The binder, an antibody Fv, covers a patch of a bacterial polymerase nucleotidyl transferase domain-containing protein where aromatic side chains from a strand, a loop and nearby helices lie beside an acidic loop.

Target: MGLPAFNADGDLPPGVYLVTLADALARFGRGSAQRQVVAGRLARIHGLAASTGRLARFVVFGSFVTAKPDPRDVDVVLLMDDGFDVTATADDVAAVFDHAEADARLGASVFWATRSGAFGGEQAMIEYWQTRRDGRLRGILEIVPEQS

Starting design: VH: QVQLVQSGAEVKKPGASVKVSCKASGYTSNFFVFSWVRQAPGQGIEWMGWIYYNLGKANYAQKVQGRVTMTTDRSTSTAYMDLRSLRSDDTAVYYCARISVFQGLWPTDDGGAGVWGQGTTVTVSS VL: DVVMTQSPLSLPVTLGQPASISCRSSQSQPPGNSYIYLNWFQQRPGQSPRRLIYKISNRASGVPDRFSGSGSGTDFTLKISRVEAEDVGFYYCMQRTQDSMTFGGGTKVEIK

Folding the sequences together gives this model.
């Protein structure tokens, strides 16, 4: 099942779309050299977060998941299982969970919380990122594991 | 650095309403909630509710449910707490606090109420 | 609803001696989860609360290392290793959930 076409604003229609990493990269990681670079950053961030064994939800938003020709960065929201301790992670993994380090070292804008830290519940926190600065809604992606 | 500046003291009669403001400045991210608490003279801290700064979604403590409305104005970076049908036991200092929704975003903002307003004294007397 | 019980309510201390304040939560929501968002605050006379400890044991920026937090399950402790005159005031624990914040009743620390 493919993702829907972009609407007139160059966004996905409103919704949280469940996709595998491979499908997200196939749809959004092509079309320019810059998109290939940003796709590599997305794959790296996902791999580092997943390596903790505590990654619960992984959401991609922002210009990478739009029709914009050359997005500069990848934007992600992570929900980690409760009990996740970033201080117990290796330096390269820990950089994912420090917004400034993720920006400087990994070319990513990373926001994260634990599941119990999600004010108003996880769904409300995730759906928050559908809201553009002008208040209109847009579609975003949630990366789910591949079927085994 | 985020700073929270609240509106000035208010003297009200029973049955009136009060609207306390809390203006955030010095911070560029909108990814937090305003939390409102109050402290009656000589008493502990009582939570009243929270509101998402940029969504307007709020949740209220059961004790004040039905009498309180929390709102935000993004154009002025201000949150408001409106308490209606005031009673003498609503006399308190009212505080706003900021709670980060996400971790790691601000090095000094670690997912709790680390930034507080200066407080607003509300006195309800006949 | 969560109830946070602090003890003692009043804690007279001698300068330079240790102090310990206990906080007990009536429940965790979800189980094992409430202690992640367990905070300690200091309120000096006439001032707003100031966060000392977040997530049970982490000192907030600018907080002296004589303050420490510990605990698990439903039982948590704030310790001051050597009380100083500036430590006079009220201390509160707070547990945060997805929907609410609940403060303990407070502990008054005073120099005897």
């Amino acid at each position: 099942m493919g993702l829907p076409a972009f609407n007139a604003d160059g966004d996905l229609p409103p919704g949280v779309y469940l996709v595998t990493l491979a499908d997200a990269l196939a749809r959004f990681g092509r079309g320019s050299a810059q998109r290939q670079v940003v796709a590599g950053r997305l794959a790296r961030i996902h791999g580092l977060a997943a390596s903790t064994g505590r990654l619960a939800r992984f959401v991609v938003f922002g210009s990478f998941v739009t029709a914009k020709p050359d997005p500069r960065d990848v934007d992600v929201v992570l929900l980690m299982d409760d009990g996740f301790d970033v201080t117990a992670t290796a330096d390269d993994v820990a950089a994912v969970f420090d917004h400034a380090e993720a920006d400087a070292r990994l070319g990513a804008s990373v926001f994260w919380a634990t599941r119990s830290g999600a004010f108003g519940g996880e769904q409300a926190m995730i759906e928050y990122w559908q809201t553009r600065r002008d208040g209109r809604l847009r579609g975003i992606l949630e990366i789910v594991p591949e079927q085994s | 650095q985020v700073q929270l500046v609240q509106s000035g003291a208010e003297v009200k009669k029973p049955g009136a309403s009060v609207k306390v403001s809390c203006k955030a400045s010095g911070y560029t991210s909108n990814f937090f909630v305003f939390s409102w608490v109050r402290q009656a003279p000589g008493q502990g801290i009582e939570w009243m509710g929270w509101i998402y700064y940029n969504l307007g979604k709020a949740n209220y403590a059961q004790k004040v449910q039905g009498r309180v409305t929390m709102t935000t104005d993004r154009s002025t970076s201000t949150a408001y707490m409106d308490l209606r049908s005031l009673r003498s036991d609503d006399t308190a200092v009212y505080y706003c606090a900021r709670i980060s929704v996400f971790q790691g975003l601000w090095p000094t903002d670690d997912g709790g109420a680390g930034v507080w307003g200066q407080g607003t004294t509300v006195t309800v007397s006949s | 609803d969560v109830v946070m019980t602090q003890s003692p309510l009043s804690l007279p201390v001698t300068l330079g001696q240790p102090a310990s304040i206990s906080c007990r939560s009536s429940q965790s929501q979800p189980p094992g989860n409430s202690y992640i968002y367990l905070n300690w605050f200091q309120q000096r006379p006439g001032q707003s609360p100031r966060r000392l400890i977040y997530k049970i044991s982490n000192r907030a920026s600018g907080v002296p290392d004589r303050f420490s937090g510990s605990g698990s399950g439903t039982d948590f402790t704030l310790k001051i290793s050597r009380v100083e005159a500036e430590d006079v005031g009220f201390y509160y624990c707070m547990q945060r959930t997805q929907d609410s914040m609940t403060f303990g009743g407070g502990t008054k620390v005073e120099i005897k």

Numbering is sequential along each chain. All structures and outcomes here are computed predictions, not laboratory measurements.

Initially, heavy-chain CDR-H3 lies against target Phe111 and Trp112, both chains surround target Phe119, and light-chain CDR-L1 reaches target Asp82. Each mutant is built from and compared with the incumbent, the best design so far.

## Mutant 1

Problem: Would heavy-chain tyrosine 52 to leucine with glutamine 103 to glutamate be preferred over the starting design?

Solution: Yes, it is predicted to bind better and becomes the incumbent. In CDR-H2, Leu52 gives up the tyrosine's packing and hydrogen bond with target Phe119, while Glu103 in CDR-H3 keeps its backbone bonded to target Trp112. These contacts don't explain the gain.

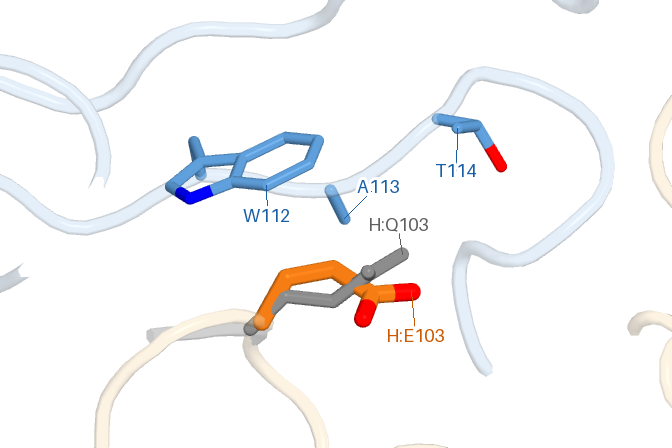
Heavy-chain glutamine 103 (gray) to glutamate (orange), with target Trp112, Ala113 and Thr114 (blue). Each close-up shows one of several predicted models, with close polar atoms joined by dashes; the description keeps to bonds found in a majority of the models.

## Mutant 2

Problem: Does heavy-chain asparagine 30 to tyrosine with light-chain aspartate 99 to leucine improve complementarity?

Solution: No, predicted binding worsens. Heavy-chain Tyr30 gains contacts with target His99 and Phe111, while light-chain Leu99 loses a faint touch on target Gly120. Extra contacts evidently don't guarantee improvement.

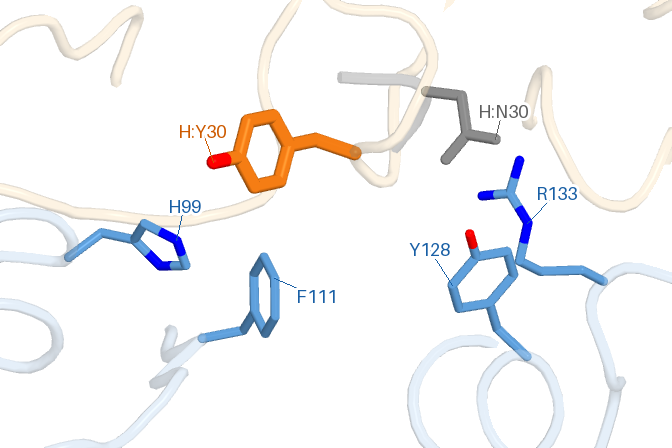
Heavy-chain asparagine 30 to tyrosine, with target His99, Phe111 and Tyr128.

## Mutant 3

Problem: Does heavy-chain leucine 55 to isoleucine with glutamate 103 to tryptophan retain less affinity than the incumbent?

Solution: Yes, it is predicted to retain less. Ile55 trades target Ala124 and Tyr128 for Glu127 and Thr131, and heavy-chain Trp103 loses a hydrogen bond to target Trp112. Altered branching or added bulk may unsettle these loops.

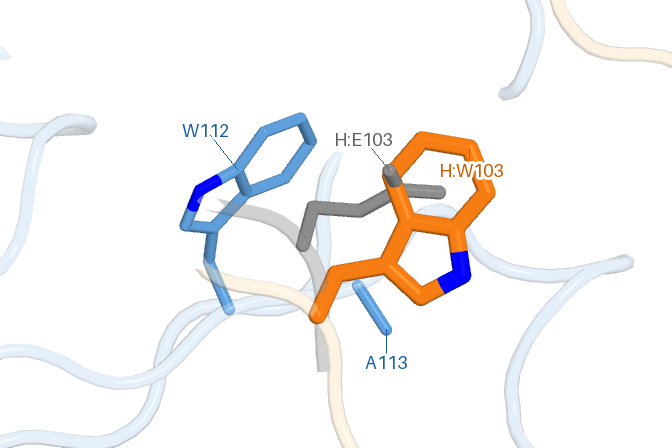
Heavy-chain glutamate 103 to tryptophan, with target Trp112 and Ala113.

## Mutant 4

Problem: Does binding get worse or better with light-chain tyrosine 35 to asparagine and tyrosine 37 to leucine?

Solution: Most likely neither, by prediction, so the incumbent stays. In CDR-L1, Asn35 exchanges target Phe84 and Thr114 for Asp82. Light-chain Leu37, lacking a hydroxyl, drops the hydrogen bond to target Thr114.

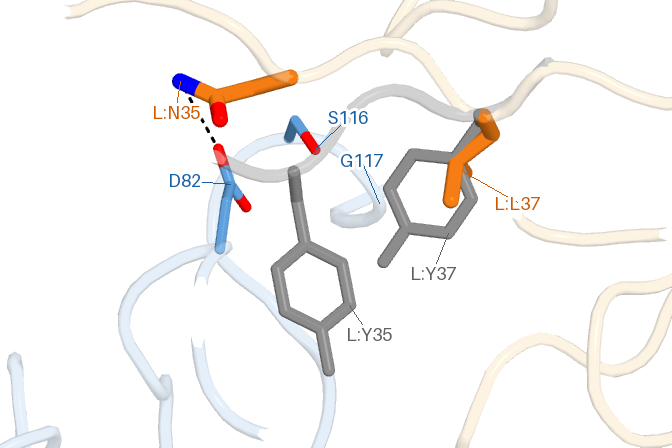
Light-chain tyrosine 35 to asparagine and tyrosine 37 to leucine, with target Asp82, Ser116 and Gly117, old binder overlaid on the new pose.

## Mutant 5

Problem: Does binding rise after light-chain tyrosine 35 to leucine and arginine 96 to phenylalanine?

Solution: No, predicted binding stays flat, and neither is kept. The pose shifts and Leu35 disengages. In CDR-L3, Phe96 loses the arginine's hydrogen bond to target Gly117 but still meets Phe119, where aromatic packing may compensate.

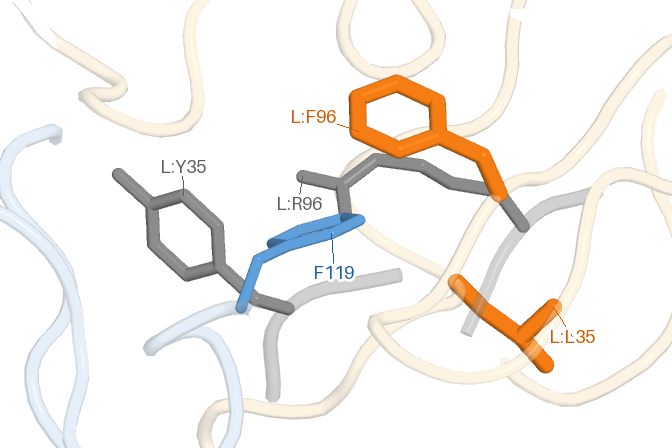
Light-chain tyrosine 35 to leucine and arginine 96 to phenylalanine, with target Phe119, old binder overlaid on the new pose.

## Mutant 6

Problem: Should I prioritize heavy-chain asparagine 54 to tyrosine with light-chain asparagine 33 to threonine?

Solution: Yes, predicted binding rises, making this the incumbent. Heavy-chain Tyr54 rests against target Tyr128 without the old hydrogen bond, and heavy-chain Leu52 now reaches target Phe119. Light-chain Thr33 loses hydrogen bonds to target Asp82 and Ser116. Better nonpolar packing may outweigh the polar losses, though neither substitution is tested alone.

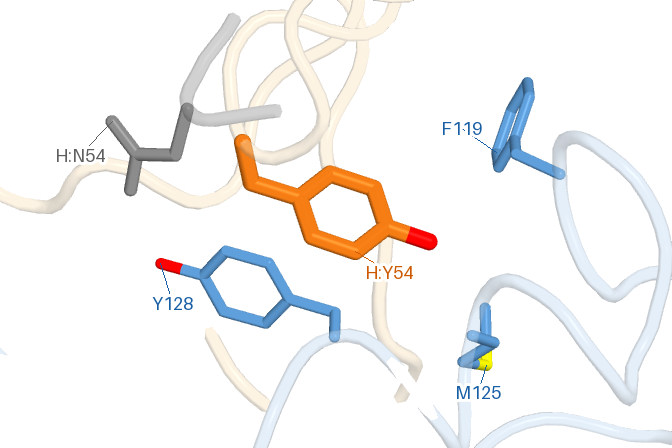
Heavy-chain asparagine 54 to tyrosine, with target Phe119, Met125 and Tyr128.

## Mutant 7

Problem: Would heavy-chain phenylalanine 102 to leucine with proline 107 to leucine be preferred over the incumbent?

Solution: No, the incumbent is predicted to bind far better. In CDR-H3, Phe102 spans target Phe111, Trp112, Met125 and Trp129. Leucine reaches only Phe111 and Trp129, probably underfilling this hydrophobic site. Heavy-chain position 107 makes no lasting contact either way.

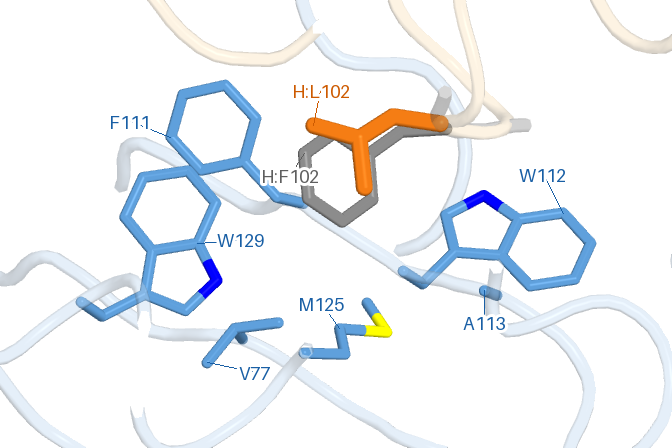
Heavy-chain phenylalanine 102 to leucine, with target Phe111, Trp112, Met125 and Trp129.

## Mutant 8

Problem: Does heavy-chain leucine 52 to proline with tyrosine 54 to glutamine improve the fit?

Solution: No, predicted binding worsens sharply. The antibody sits differently: Pro52 leaves target Phe119, and Gln54 abandons target Tyr128 for the His99 backbone. Proline may distort CDR-H2 just as the loop loses an aromatic ring.

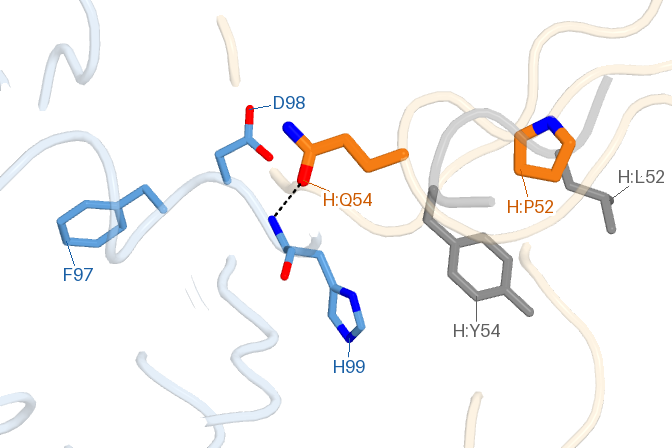
Heavy-chain leucine 52 to proline and tyrosine 54 to glutamine, with target Phe97, Asp98 and His99, old binder overlaid on the new pose.

## Mutant 9

Problem: Does heavy-chain isoleucine 99 to tyrosine with light-chain arginine 96 to glutamine retain less affinity?

Solution: Yes, modelled affinity drops. Heavy-chain Tyr99 keeps contact with target Phe119, but light-chain Gln96 loses both that ring and the hydrogen bond to target Gly117. Glutamine may be too short to bridge the gap.

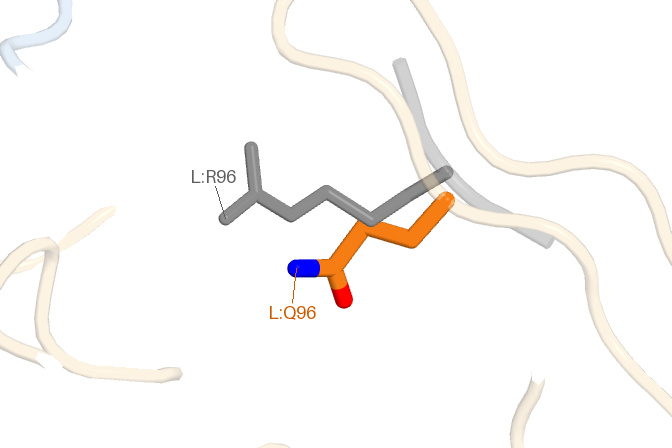
Light-chain arginine 96 to glutamine, old binder overlaid on the new pose, with no target residue near enough to draw.

## Mutant 10

Problem: Is binding worse or better with heavy-chain valine 33 to leucine and leucine 52 to phenylalanine?

Solution: Far worse, the prediction says. Both larger side chains still touch target Phe119, but the pose shifts, and heavy-chain Phe31 slides from target Phe111 and Trp129 to Ala124 and Met125. This suggests overcrowding around Phe119.

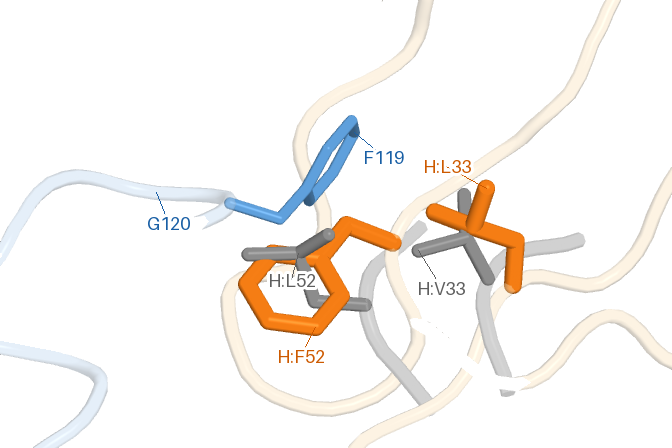
Heavy-chain valine 33 to leucine and leucine 52 to phenylalanine, with target Phe119 and Gly120.

## Mutant 11

Problem: Does binding rise after heavy-chain phenylalanine 102 to leucine and light-chain tyrosine 37 to asparagine?

Solution: No, computed binding falls steeply. Heavy-chain Leu102 again misses target Trp112 and Met125, while light-chain Asn37 loses target Thr114 and Gly117. Sharing Leu102 with mutant 7 makes the missing phenylalanine the likely cause, without isolating it.

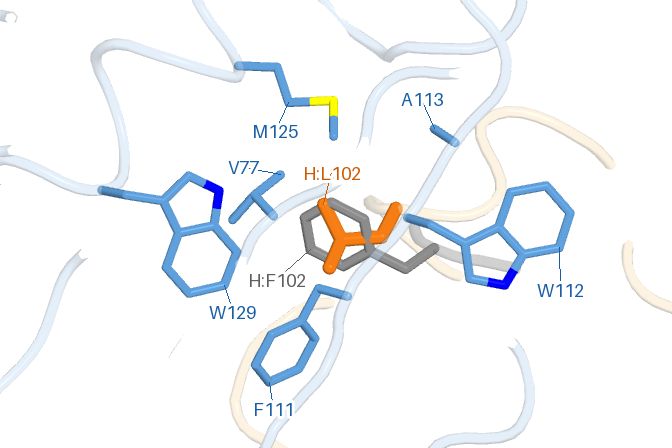
Heavy-chain phenylalanine 102 to leucine, with target Phe111, Trp112, Met125 and Trp129.

## Mutant 12

Problem: Should I prioritize heavy-chain tyrosine 54 to proline with glycine 104 to lysine?

Solution: No, expected binding is far weaker. Pro54 still meets target Tyr128, but Lys104 in CDR-H3 loses the glycine's backbone hydrogen bond with target His99. That close approach may leave no room for a side chain.

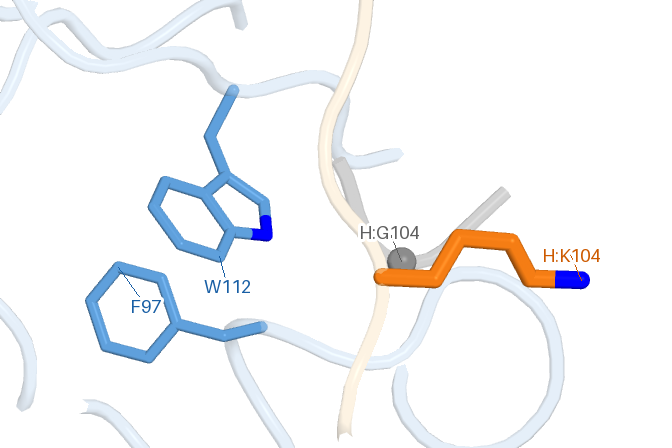
Heavy-chain glycine 104 to lysine, with target Phe97 and Trp112.

## Mutant 13

Problem: Would light-chain glycine 32 to proline with arginine 96 to asparagine be preferred for engaging the target?

Solution: No, the prediction strongly favors the incumbent. Pro32 loses only glancing contacts with target Asp82 and Gly83. Light-chain Asn96 merely grazes target Phe119 and no longer bonds to Gly117, again suggesting that reach matters.

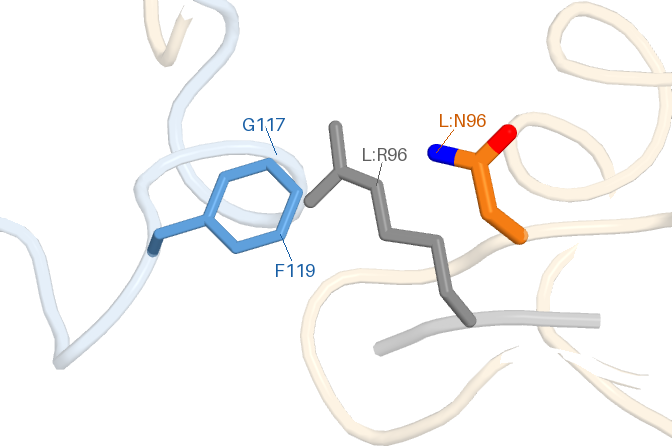
Light-chain arginine 96 to asparagine, with target Gly117 and Phe119.

## Mutant 14

Problem: Does heavy-chain glycine 104 to leucine with proline 107 to leucine improve complementarity?

Solution: No, predicted binding is far worse. The antibody cannot be placed reliably, so its new contacts are unknown. Replacing both a flexible glycine and a rigid proline may reshape CDR-H3, which previously bonded to the target His99 backbone.

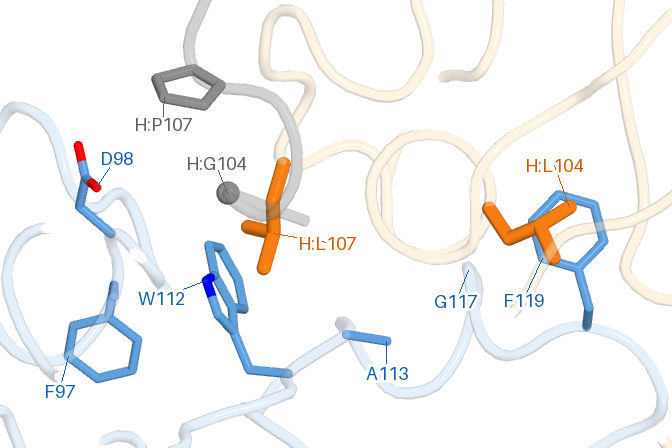
Heavy-chain glycine 104 to leucine and proline 107 to leucine, overlaid on the incumbent's pose, with target Phe97, Trp112 and Phe119.

## Mutant 15

Problem: Does heavy-chain valine 101 to leucine with light-chain tyrosine 35 to arginine retain less affinity?

Solution: No, predicted affinity is about the same, and the incumbent stays. Heavy-chain Leu101 firms up a faint contact with target Phe119, while light-chain Arg35 lets go of target Asp85, Val86, Trp112 and Thr114. Gain and loss may cancel.

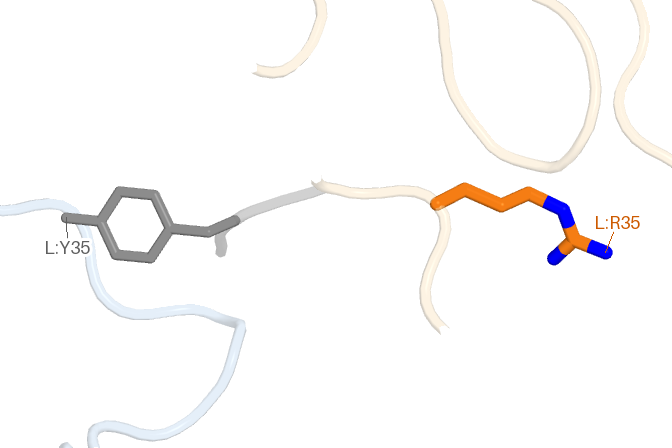
Light-chain tyrosine 35 to arginine, old binder overlaid on the new pose, with no target residue near enough to draw.

## Mutant 16

Problem: Does binding get worse or better with heavy-chain tyrosine 54 to tryptophan and light-chain serine 34 to threonine?

Solution: Most likely neither, as modelled, so the incumbent stands. Heavy-chain Trp54 preserves aromatic packing against target Tyr128. Light-chain Thr34 loses hydrogen bonds to the backbone of target Asp82, Gly83 and Phe84, with no evident net cost.

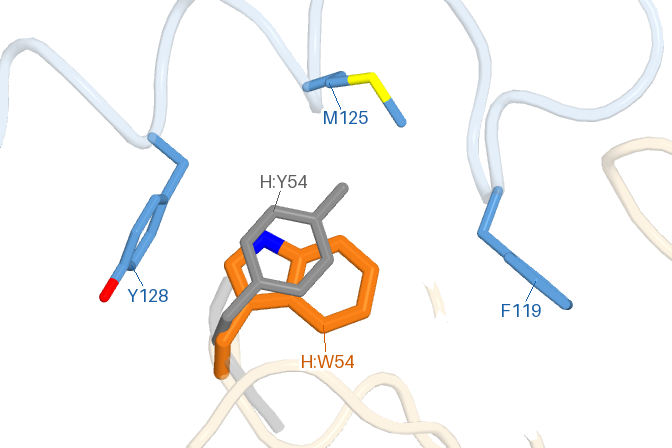
Heavy-chain tyrosine 54 to tryptophan, with target Phe119, Met125 and Tyr128.

## Mutant 17

Problem: Does binding rise after light-chain threonine 33 to asparagine and tyrosine 35 to asparagine?

Solution: Yes, predicted binding rises, and both are kept. The restored Asn33 sits against target Asp82, which threonine only brushed. Light-chain Asn35 gives up target Asp85, Val86 and Trp112, keeps Thr114, and hydrogen-bonds to the backbone of Asp82 and Phe84. Small amides seem suited to this loop's backbone, but context probably matters: Asn35 brings no net gain in mutant 4, alongside light-chain Leu37.

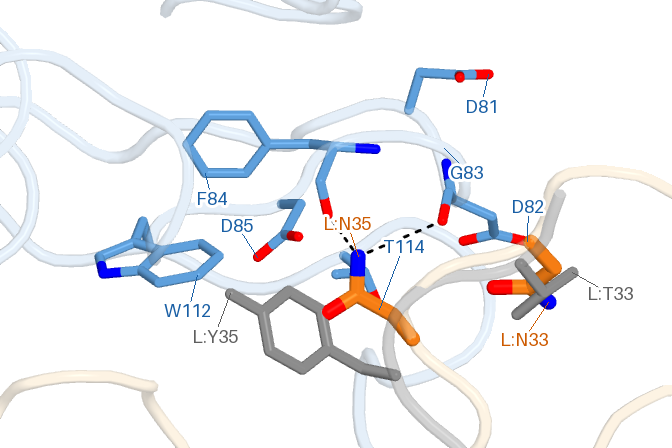
Light-chain threonine 33 to asparagine and tyrosine 35 to asparagine, with target Asp82, Phe84 and Thr114.

## The final design

Mutant 17 is the overall best, with a confidently modelled interface and far better predicted binding than the start. It carries heavy-chain tyrosine 52 to leucine, asparagine 54 to tyrosine and glutamine 103 to glutamate, plus light-chain tyrosine 35 to asparagine.

Final design: VH: QVQLVQSGAEVKKPGASVKVSCKASGYTSNFFVFSWVRQAPGQGIEWMGWILYYLGKANYAQKVQGRVTMTTDRSTSTAYMDLRSLRSDDTAVYYCARISVFEGLWPTDDGGAGVWGQGTTVTVSS VL: DVVMTQSPLSLPVTLGQPASISCRSSQSQPPGNSNIYLNWFQQRPGQSPRRLIYKISNRASGVPDRFSGSGSGTDFTLKISRVEAEDVGFYYCMQRTQDSMTFGGGTKVEIK

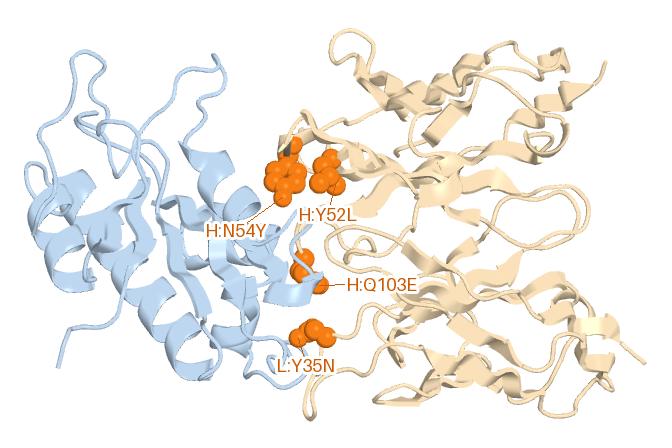
The final complex, with the target pale blue, the binder pale orange and side chains that differ from the start as orange spheres.

## What this target wants

Substitutions come in pairs here, so preferences at single positions are inferences. In the heavy chain, the predictions favor Phe102 filling the site between target Phe111, Trp112, Met125 and Trp129, with heavy-chain Phe31 alongside. They also favor backbone hydrogen bonds from heavy-chain Glu103 and Gly104 to target Trp112 and His99, and an aromatic ring at heavy-chain position 54 against target Tyr128.

Around target Phe119, they favor moderately sized hydrophobic residues: heavy-chain Val33, Leu52 and Ile99. Light-chain position 96 needs enough reach to join them, which arginine or phenylalanine supplies. At the acidic loop, the favored combination is light-chain Asn33 and Asn35 with Tyr37 retained, although this edge is more tolerant.

The predictions argue against shrinking heavy-chain Phe102, giving heavy-chain Gly104 a bulky side chain, putting proline in CDR-H2, replacing light-chain Arg96 with a shorter amide, or crowding target Phe119.